The target is the molecular chaperone HscC from Enterobacterales, possibly a single domain of it.

Target sequence: MDNATLAIGIDLGTTNSLIAVWQDGAAQLIPNKFGEYLTPSIISMDENKQILVGKPAAARKTSHPDKTAALFKRAMGSNTHWHLGEESFNAPELSSLVLRSLKEDAEDYLQQPIKDVVISVPAYFSDEQRKHTRLAAELAGLNAVRFDQ

Starting binder: QEFDLGQIFQGNPEELKTTEGKRQVFEIILAFYEFGFENMGASKEELRKNFEKVKKEMAEFLGVTEEELEEMDREFEELLKSL

Computed backbone of the complex, before any changes:
Amino acid sequence: MDNATLAIGIDLGTTNSLIAVWQDGAAQLIPNKFGEYLTPSIISMDENKQILVGKPAAARKTSHPDKTAALFKRAMGSNTHWHLGEESFNAPELSSLVLRSLKEDAEDYLQQPIKDVVISVPAYFSDEQRKHTRLAAELAGLNAVRFDQ
Amino acid sequence: QEFDLGQIFQGNPEELKTTEGKRQVFEIILAFYEFGFENMGASKEELRKNFEKVKKEMAEFLGVTEEELEEMDREFEELLKSL
């Protein structure tokens, strides 16, 4: 083994997202800050214009629907947008907020920065859907090193 | 370097034992296989050996039906054809 390589894998799902690490010949699932492996793919903006991701955002789906977005993976590759209060977001922007949360969870778990990630995508994703996924990673400060690289 | 996912499961999180959770775990495993082939010099033979190990681990830690194993086999073979 000539180089101890750390690989990060993300499944950016329609309803939930998951992140894992491969390191030193072993793979581990990475828990979020709530001790859970699944992070709801949901974004909400609170009254202080702070972004809530996952479980806290999911708790606001019914009470604050005009400030909460979900199911946005379905719009990757399209021009669909959501309004969270007065602010407008598209699918790669919303996805990037989920990816940033997962990045932070991984950095806390591993106690080191991460940059390169493999993001699982359906085999049937079009070129535009893959481009939007890469853009989401870039917006989150990640480099998607999937098979297309 | 030989590609090996090792022991991916260190606990038994109940949220992952659903059909959806198992599929999401498997999708990450496939993404790691693609990464290993493209970037780490993993061979298709090495991926097959690892896949047999992963199937046993998923059955042990998450519980998989025969139908789920068959689907995993099909998806793995589709990945290999795409590489």

All the structures here, and every shift in binding up or down, come from computation and have not been checked by experiment.

The first step makes D4S and P13D in the binder, and predicted affinity decreases. Both lie in the binder's N-terminal loop. S4 trades the backbone hydrogen bond of D4 to target W22 for main-chain pairing with target G25 and A27, while position 13 only grazes target Y37 before and after. Binder F9 also leaves target L29. The loop seems to settle less favorably, though either change could be responsible.

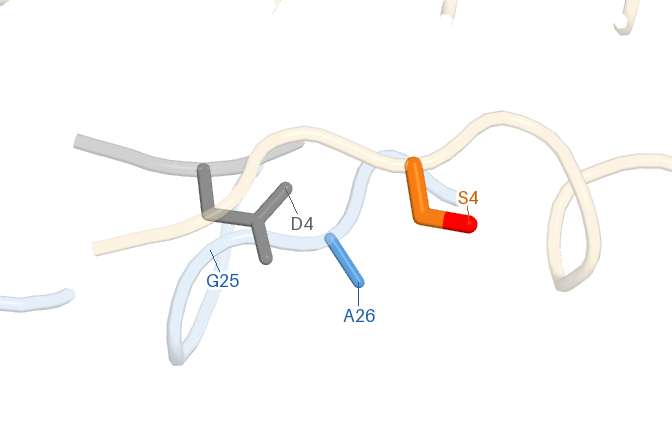
D4S near target G25 and A26, with the old binder laid onto the new pose; in the close-ups, old side chains are gray, new ones orange and target residues blue. Only one of the repeated predictions is pictured each time, with dashes for its possible hydrogen bonds; some don't hold up in repeat predictions, and the text doesn't count them.

With I28F and E38M, the design is expected to be a weaker binder. I28, on the binder's first helix, lies against the target's strands around I10, L18 and A20. Phenylalanine reaches further, to target G9 and L29, but the pose shifts and binder Q24 no longer packs against target D11. Position 38 has no lasting contact either way, so I suspect the ring is too bulky.

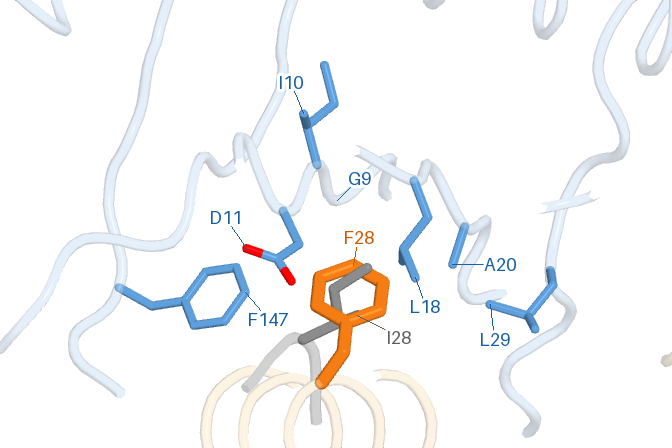
I28F among target G9, I10, D11, L18, A20, L29 and F147.

Next come L16G and E38D, and predicted binding is much weaker. Binder L16 rests on the target's loop at Y37 and L38, and glycine gives that up entirely. Binder D38 gains a salt bridge to target R146, which apparently cannot make up for the missing leucine and a more flexible loop.

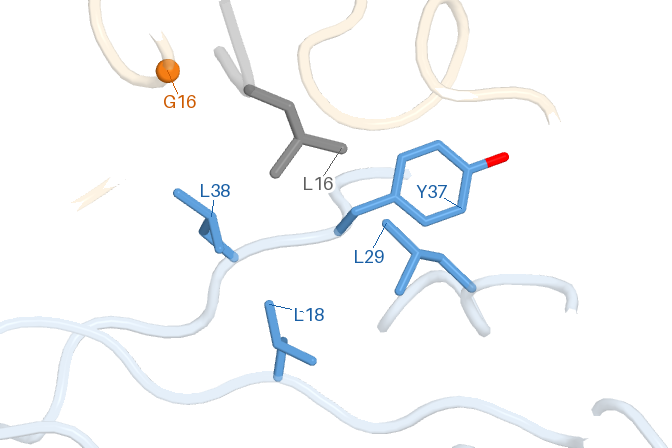
L16G beside target L18, L29, Y37 and L38.

F9I alone is predicted to stabilize the complex. The phenylalanine leaned on target L29, whereas isoleucine makes no persistent contact. On the binder's first helix, F32 picks up target A27 and F35 picks up W22, while other packing by F35 and I28 is lost. The benefit may be indirect, and the contacts do not really explain it. The F9I design becomes the parent.

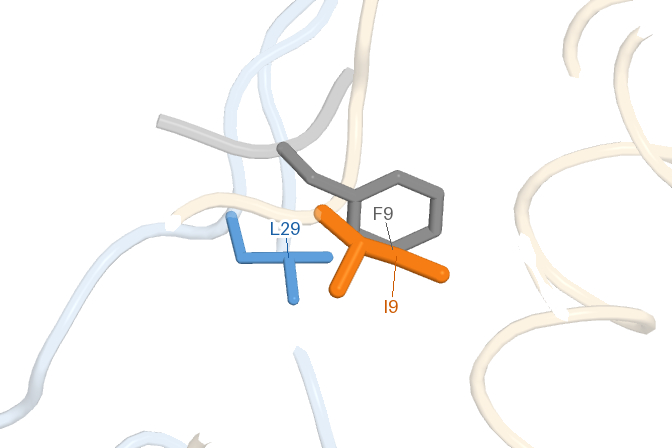
F9I next to target L29.

Combining F3L, L5M, L16M and A31V makes the design much less likely to bind, by the model. Binder L5 packed against target W22 and A27 and paired with the A27 backbone, and methionine does none of this. Binder residue 3 moves from W22 to A27, M16 keeps target Y37 but loses L38, and V31 adds target S120. The loop's loosened hold is a plausible cause, but no single change is isolated.

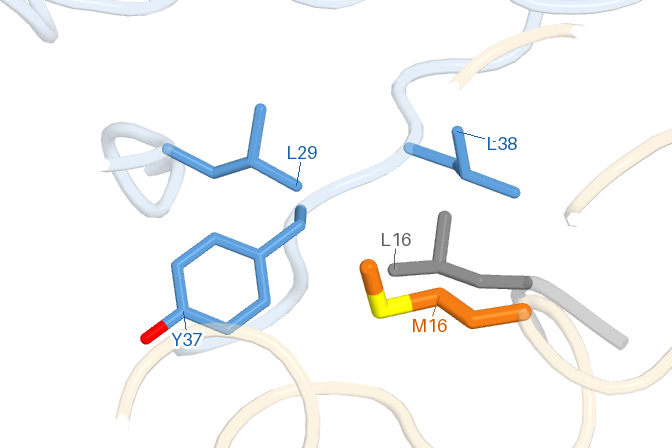
L16M with target L29, Y37 and L38.

The pair E27N and E34R follows, both on the first helix, and predicted affinity increases. Binder E27 sat at the margin of target D11, an acid beside an acid, whereas neutral N27 packs against D11 and hydrogen-bonds to it. R34 gives up the glutamate's salt bridge to target R146 but still lies against that residue. Relief of repulsion at D11 is the simpler explanation, although the changes are tested only together. Both join F9I in the parent.

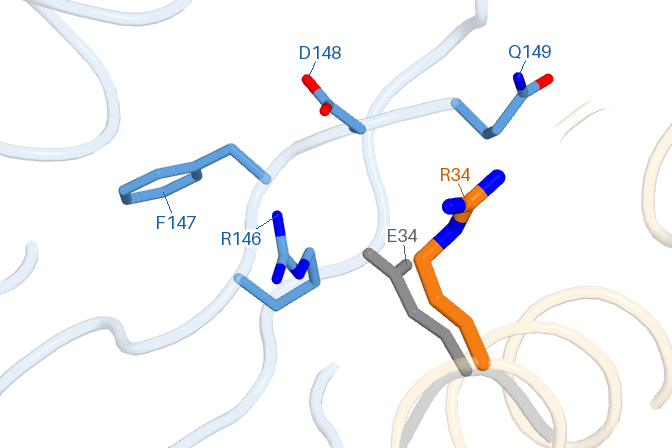
E34R alongside target R146, F147, D148 and Q149.

G6D is predicted to destabilize the complex. The binder's glycine skims target G25 and A26, and aspartate finds no steady partner. Neighboring L5 loses its backbone pairing with target A27, even as binder I8 gains one with target L29. Glycine may permit a loop conformation that a side chain disfavors.

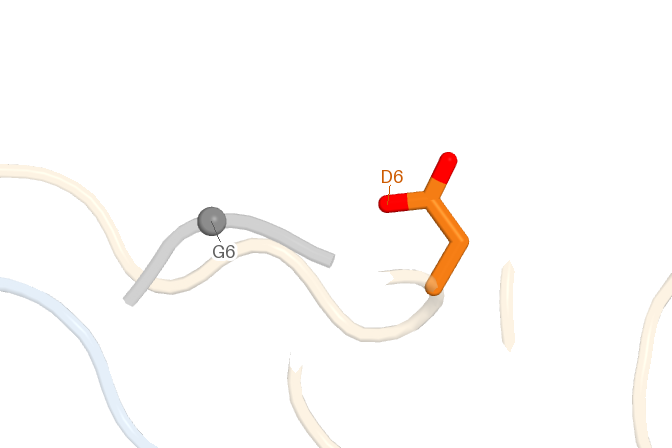
G6D, with the old binder laid onto the new pose and no target residue near enough to draw.

With D4K on its own, predicted binding is weaker. The backbone hydrogen bond from binder position 4 to target W22 goes, and lysine merely brushes target A27. Binder L5 again loses its pairing with A27 while I8 pairs with target L29. In this background, the cost seems to come from rearranging the loop's main chain.

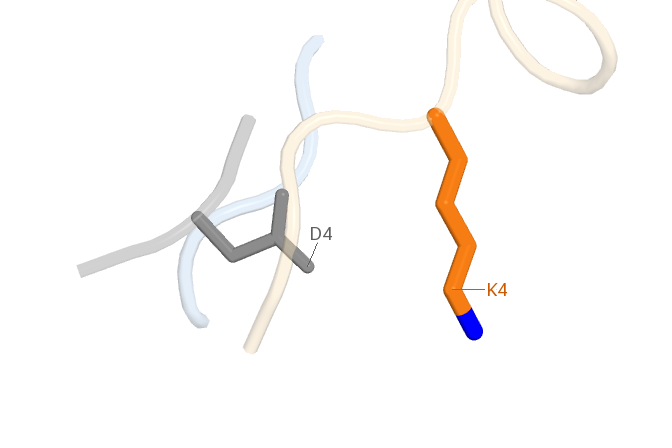
D4K, with the old binder laid onto the new pose and no target residue within drawing range.

The step with L16M, A31V, F32Y and M40L gives a design expected to be a weaker binder. Binder F32 covers the target's strands from A7 to G9 and A20 to W22. Tyrosine keeps much of that packing and hydrogen-bonds to the backbone there, but burying a hydroxyl may cost more than those bonds return. M16 adds target L29, V31 adds target S120 and D148, and L40 keeps target W22 but loses A4. Extra contacts do not guarantee a better prediction, and the blame here cannot be assigned.

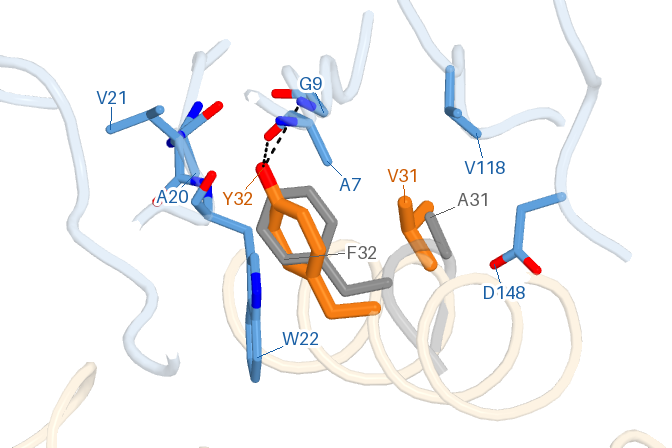
F32Y and A31V against target A7, G9, A20, V21, W22, V118 and D148.

After I28K, predicted affinity decreases sharply. The binder's isoleucine sat on target G9, I10, D11 and L18, and with lysine the model cannot place the binder reliably. Despite the acidic D11 nearby, this largely nonpolar patch probably cannot accommodate a buried charge.

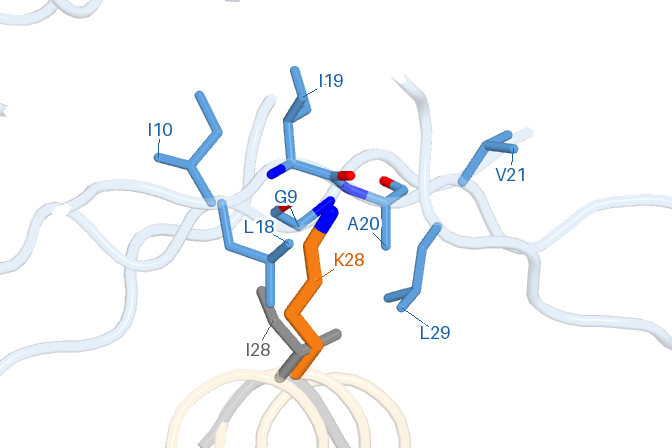
I28K laid onto the parent's pose, among target G9, I10, L18, I19, A20, V21 and L29.

E15R with E20N is predicted to destabilize the complex severely. Binder E15 lies near the like-charged target E36, but it also hydrogen-bonds to the backbone of target Y37 and L38. Arginine makes a salt bridge to E36 and a hydrogen bond to target N16, yet forfeits those backbone bonds. N20 loses the bond that binder E20 made to N16, and binder L5 unpairs from target A27. I infer that the backbone bonds are worth more than the charge match.

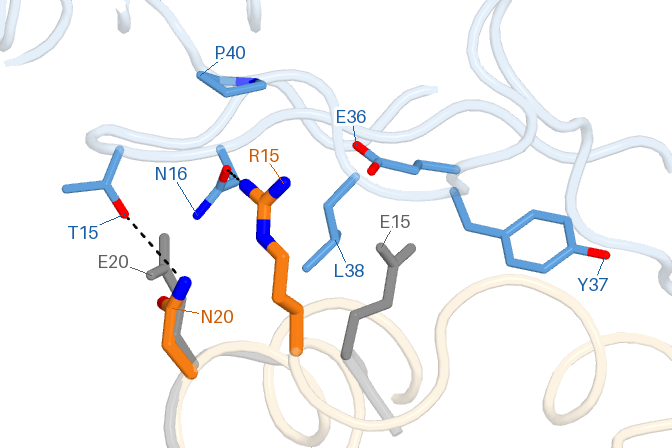
E15R and E20N near target T15, N16, E36, Y37, L38 and P40.

Q7L, L16K, R34K and G36S together leave the design less likely to bind, by the model. The binder adopts a different pose: K16 moves from target Y37 and L38 to A7, and L7 moves from the edge of target A27 to pair with the S120 backbone. K34 loses target R146, and S36 loses a glancing contact with target W22. Such a rearrangement says little about any one change.

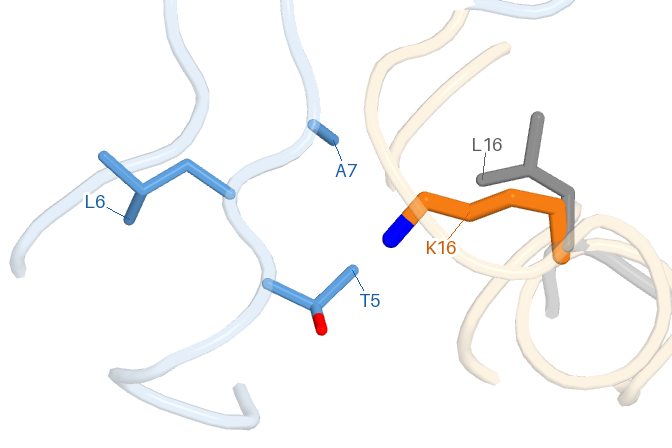
L16K by target T5, L6 and A7, with the old binder laid onto the new pose.

For G6L, predicted binding is far weaker. Like aspartate, leucine loses the glycine's light contact with target G25 and A26 and gains nothing, and binder L5 comes off target W22. Since a charged and a nonpolar residue both do worse, the loop probably needs glycine's small size or backbone freedom here.

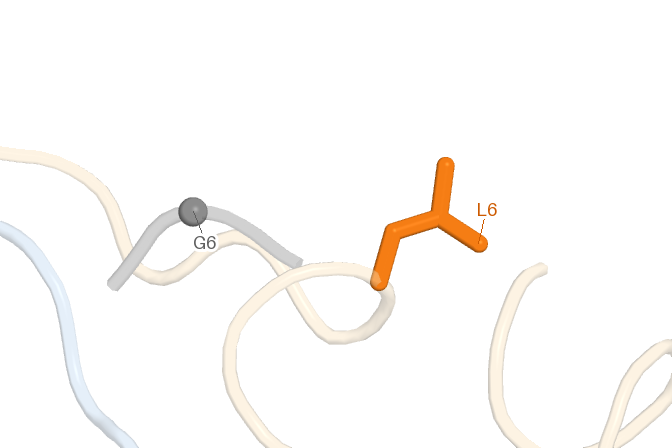
G6L, with the old binder laid onto the new pose and no target residue close enough to show.

Q10W is expected to make a much weaker binder. Glutamine is peripheral, just reaching target Q28 and Y37, and tryptophan only grazes target L29 and Y37. Binder I9 now pairs with target A27, while L5 stops packing on A27 and I8 leaves L29. The large ring appears to push the loop out of register without finding a pocket.

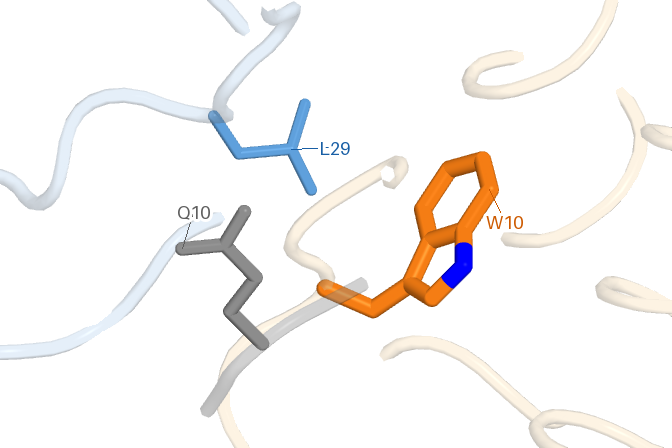
Q10W beside target L29, with the old binder laid onto the new pose.

With F3T and E15D, predicted affinity is essentially unchanged, and the parent stays. Binder D15 keeps the glutamate's packing and its hydrogen bonds to the backbone of target Y37 and L38, so the shorter acid seems adequate. T3 loses target W22, and binder L5 loses W22 and A27. New contacts from binder I8 to target L29, and from I9 and Q10 to target Y37, may compensate.

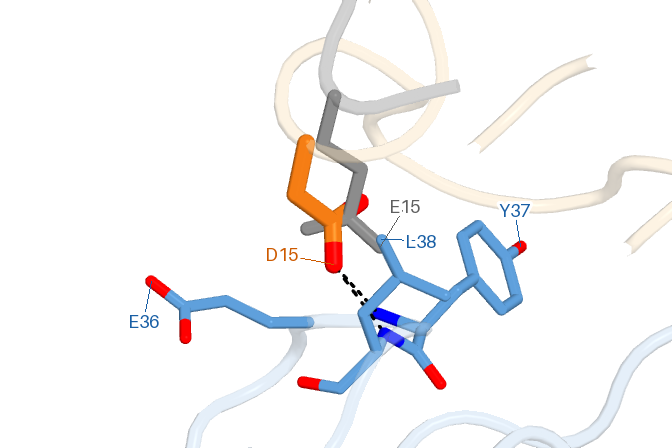
E15D against target E36, Y37 and L38.

The set F3W, L5A, I8F and Q24F is far less likely to bind, by the model, which finds no dependable pose. Binder F3, L5 and I8 held the loop along target W22, A27 and L29, while Q24 hydrogen-bonded to target D11 and the N16 backbone. Phenylalanine cannot make those bonds and alanine removes most of the leucine side chain, so several anchors are probably disturbed at once.

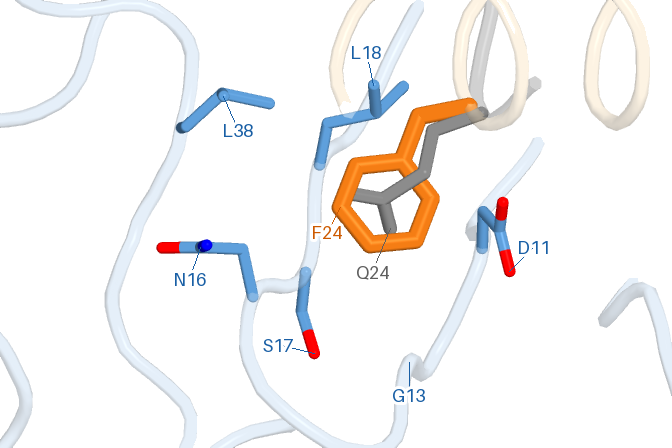
Q24F with target D11, G13, N16, S17, L18 and L38.

D4K, A31I, L69F and E75R together are predicted to stabilize the complex. Binder A31 hardly reached target V118, whereas isoleucine fills the space against target G9, V118, S120 and D148. R75, on the third helix, newly hydrogen-bonds to the backbone of target Q149, and binder R34 gains a salt bridge to D148. Position 69 stays off the target. K4, unfavorable alone, here keeps the backbone bond to target W22. The packing of I31 is an attractive explanation but is not isolated, and the smaller valine appeared only in combinations that did worse. All four changes enter the parent.

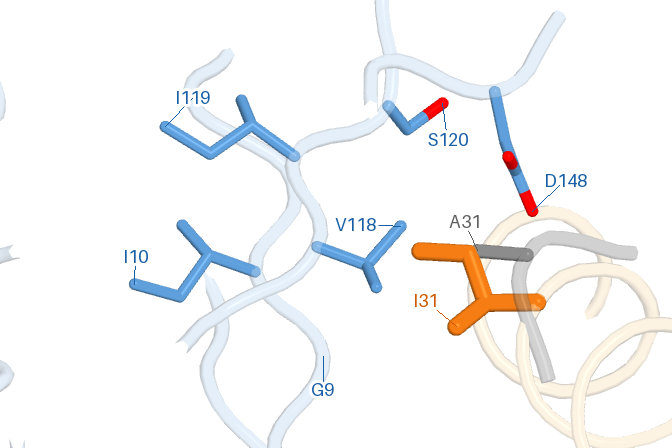
A31I among target G9, I10, V118, I119, S120 and D148.

With I28E, predicted affinity decreases steeply. The binder's isoleucine packed against target G9, I10, L18 and A20, and glutamate leaves no trustworthy pose. Charges of both signs now fare badly here, which points to the cost of burying a charge on this patch.

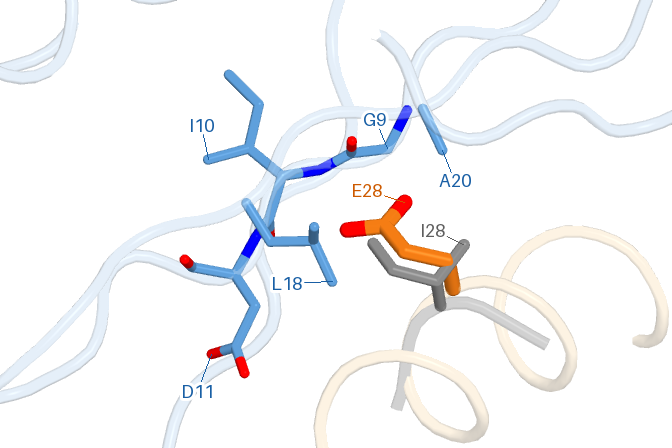
I28E laid onto the parent's pose, among target G9, I10, D11, L18 and A20.

The best design overall carries D4K, F9I, E27N, A31I, E34R, L69F and E75R. It is expected to be a much stronger binder than the start, and its interface is modelled with confidence.

Final binder: QEFKLGQIIQGNPEELKTTEGKRQVFNIILIFYRFGFENMGASKEELRKNFEKVKKEMAEFLGVTEEEFEEMDRRFEELLKSL

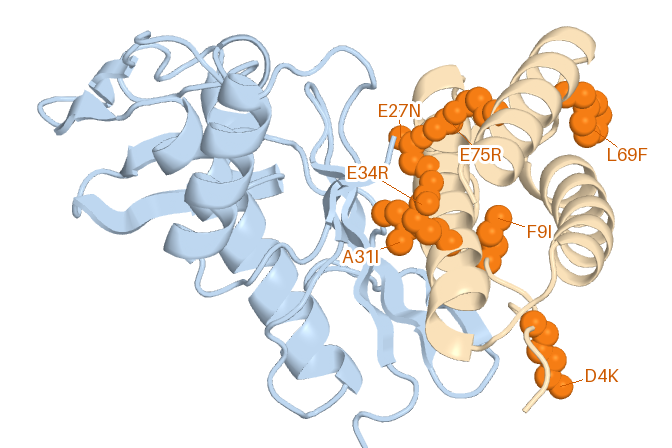
The whole final complex, with the target pale blue, the binder pale orange and the side chains that differ from the start as orange spheres.

The predictions favor a binder that lays nonpolar side chains from its first helix across the target's strands. Binder position 28 is the clearest case: isoleucine suits the patch at target G9, I10, L18 and A20, charges are strongly disfavored, and a ring may be too large. Beside it, the best design has I31 against target V118 and S120, F32 and F35 over target A7 and W22, and M40 on W22.

Around that core, the predictions favor neutral hydrogen-bonding residues, binder Q24 and N27, at target D11. Binder R34 and E38 pair with target D148 and R146 respectively, and R75 reaches the target's Q149 backbone, though none of these is tested alone. At the target's Y37 and L38, the model prefers leucine at binder position 16 and an acid at 15, despite the nearby target E36.

The binder's N-terminal loop does best with glycine at 6 and isoleucine rather than phenylalanine at 9, and in the best design L5 runs along target A27. The things to avoid are a side chain at binder position 6, a bulky ring at 10, a charge at 28, and trading backbone hydrogen bonds or nonpolar packing for a surface salt bridge.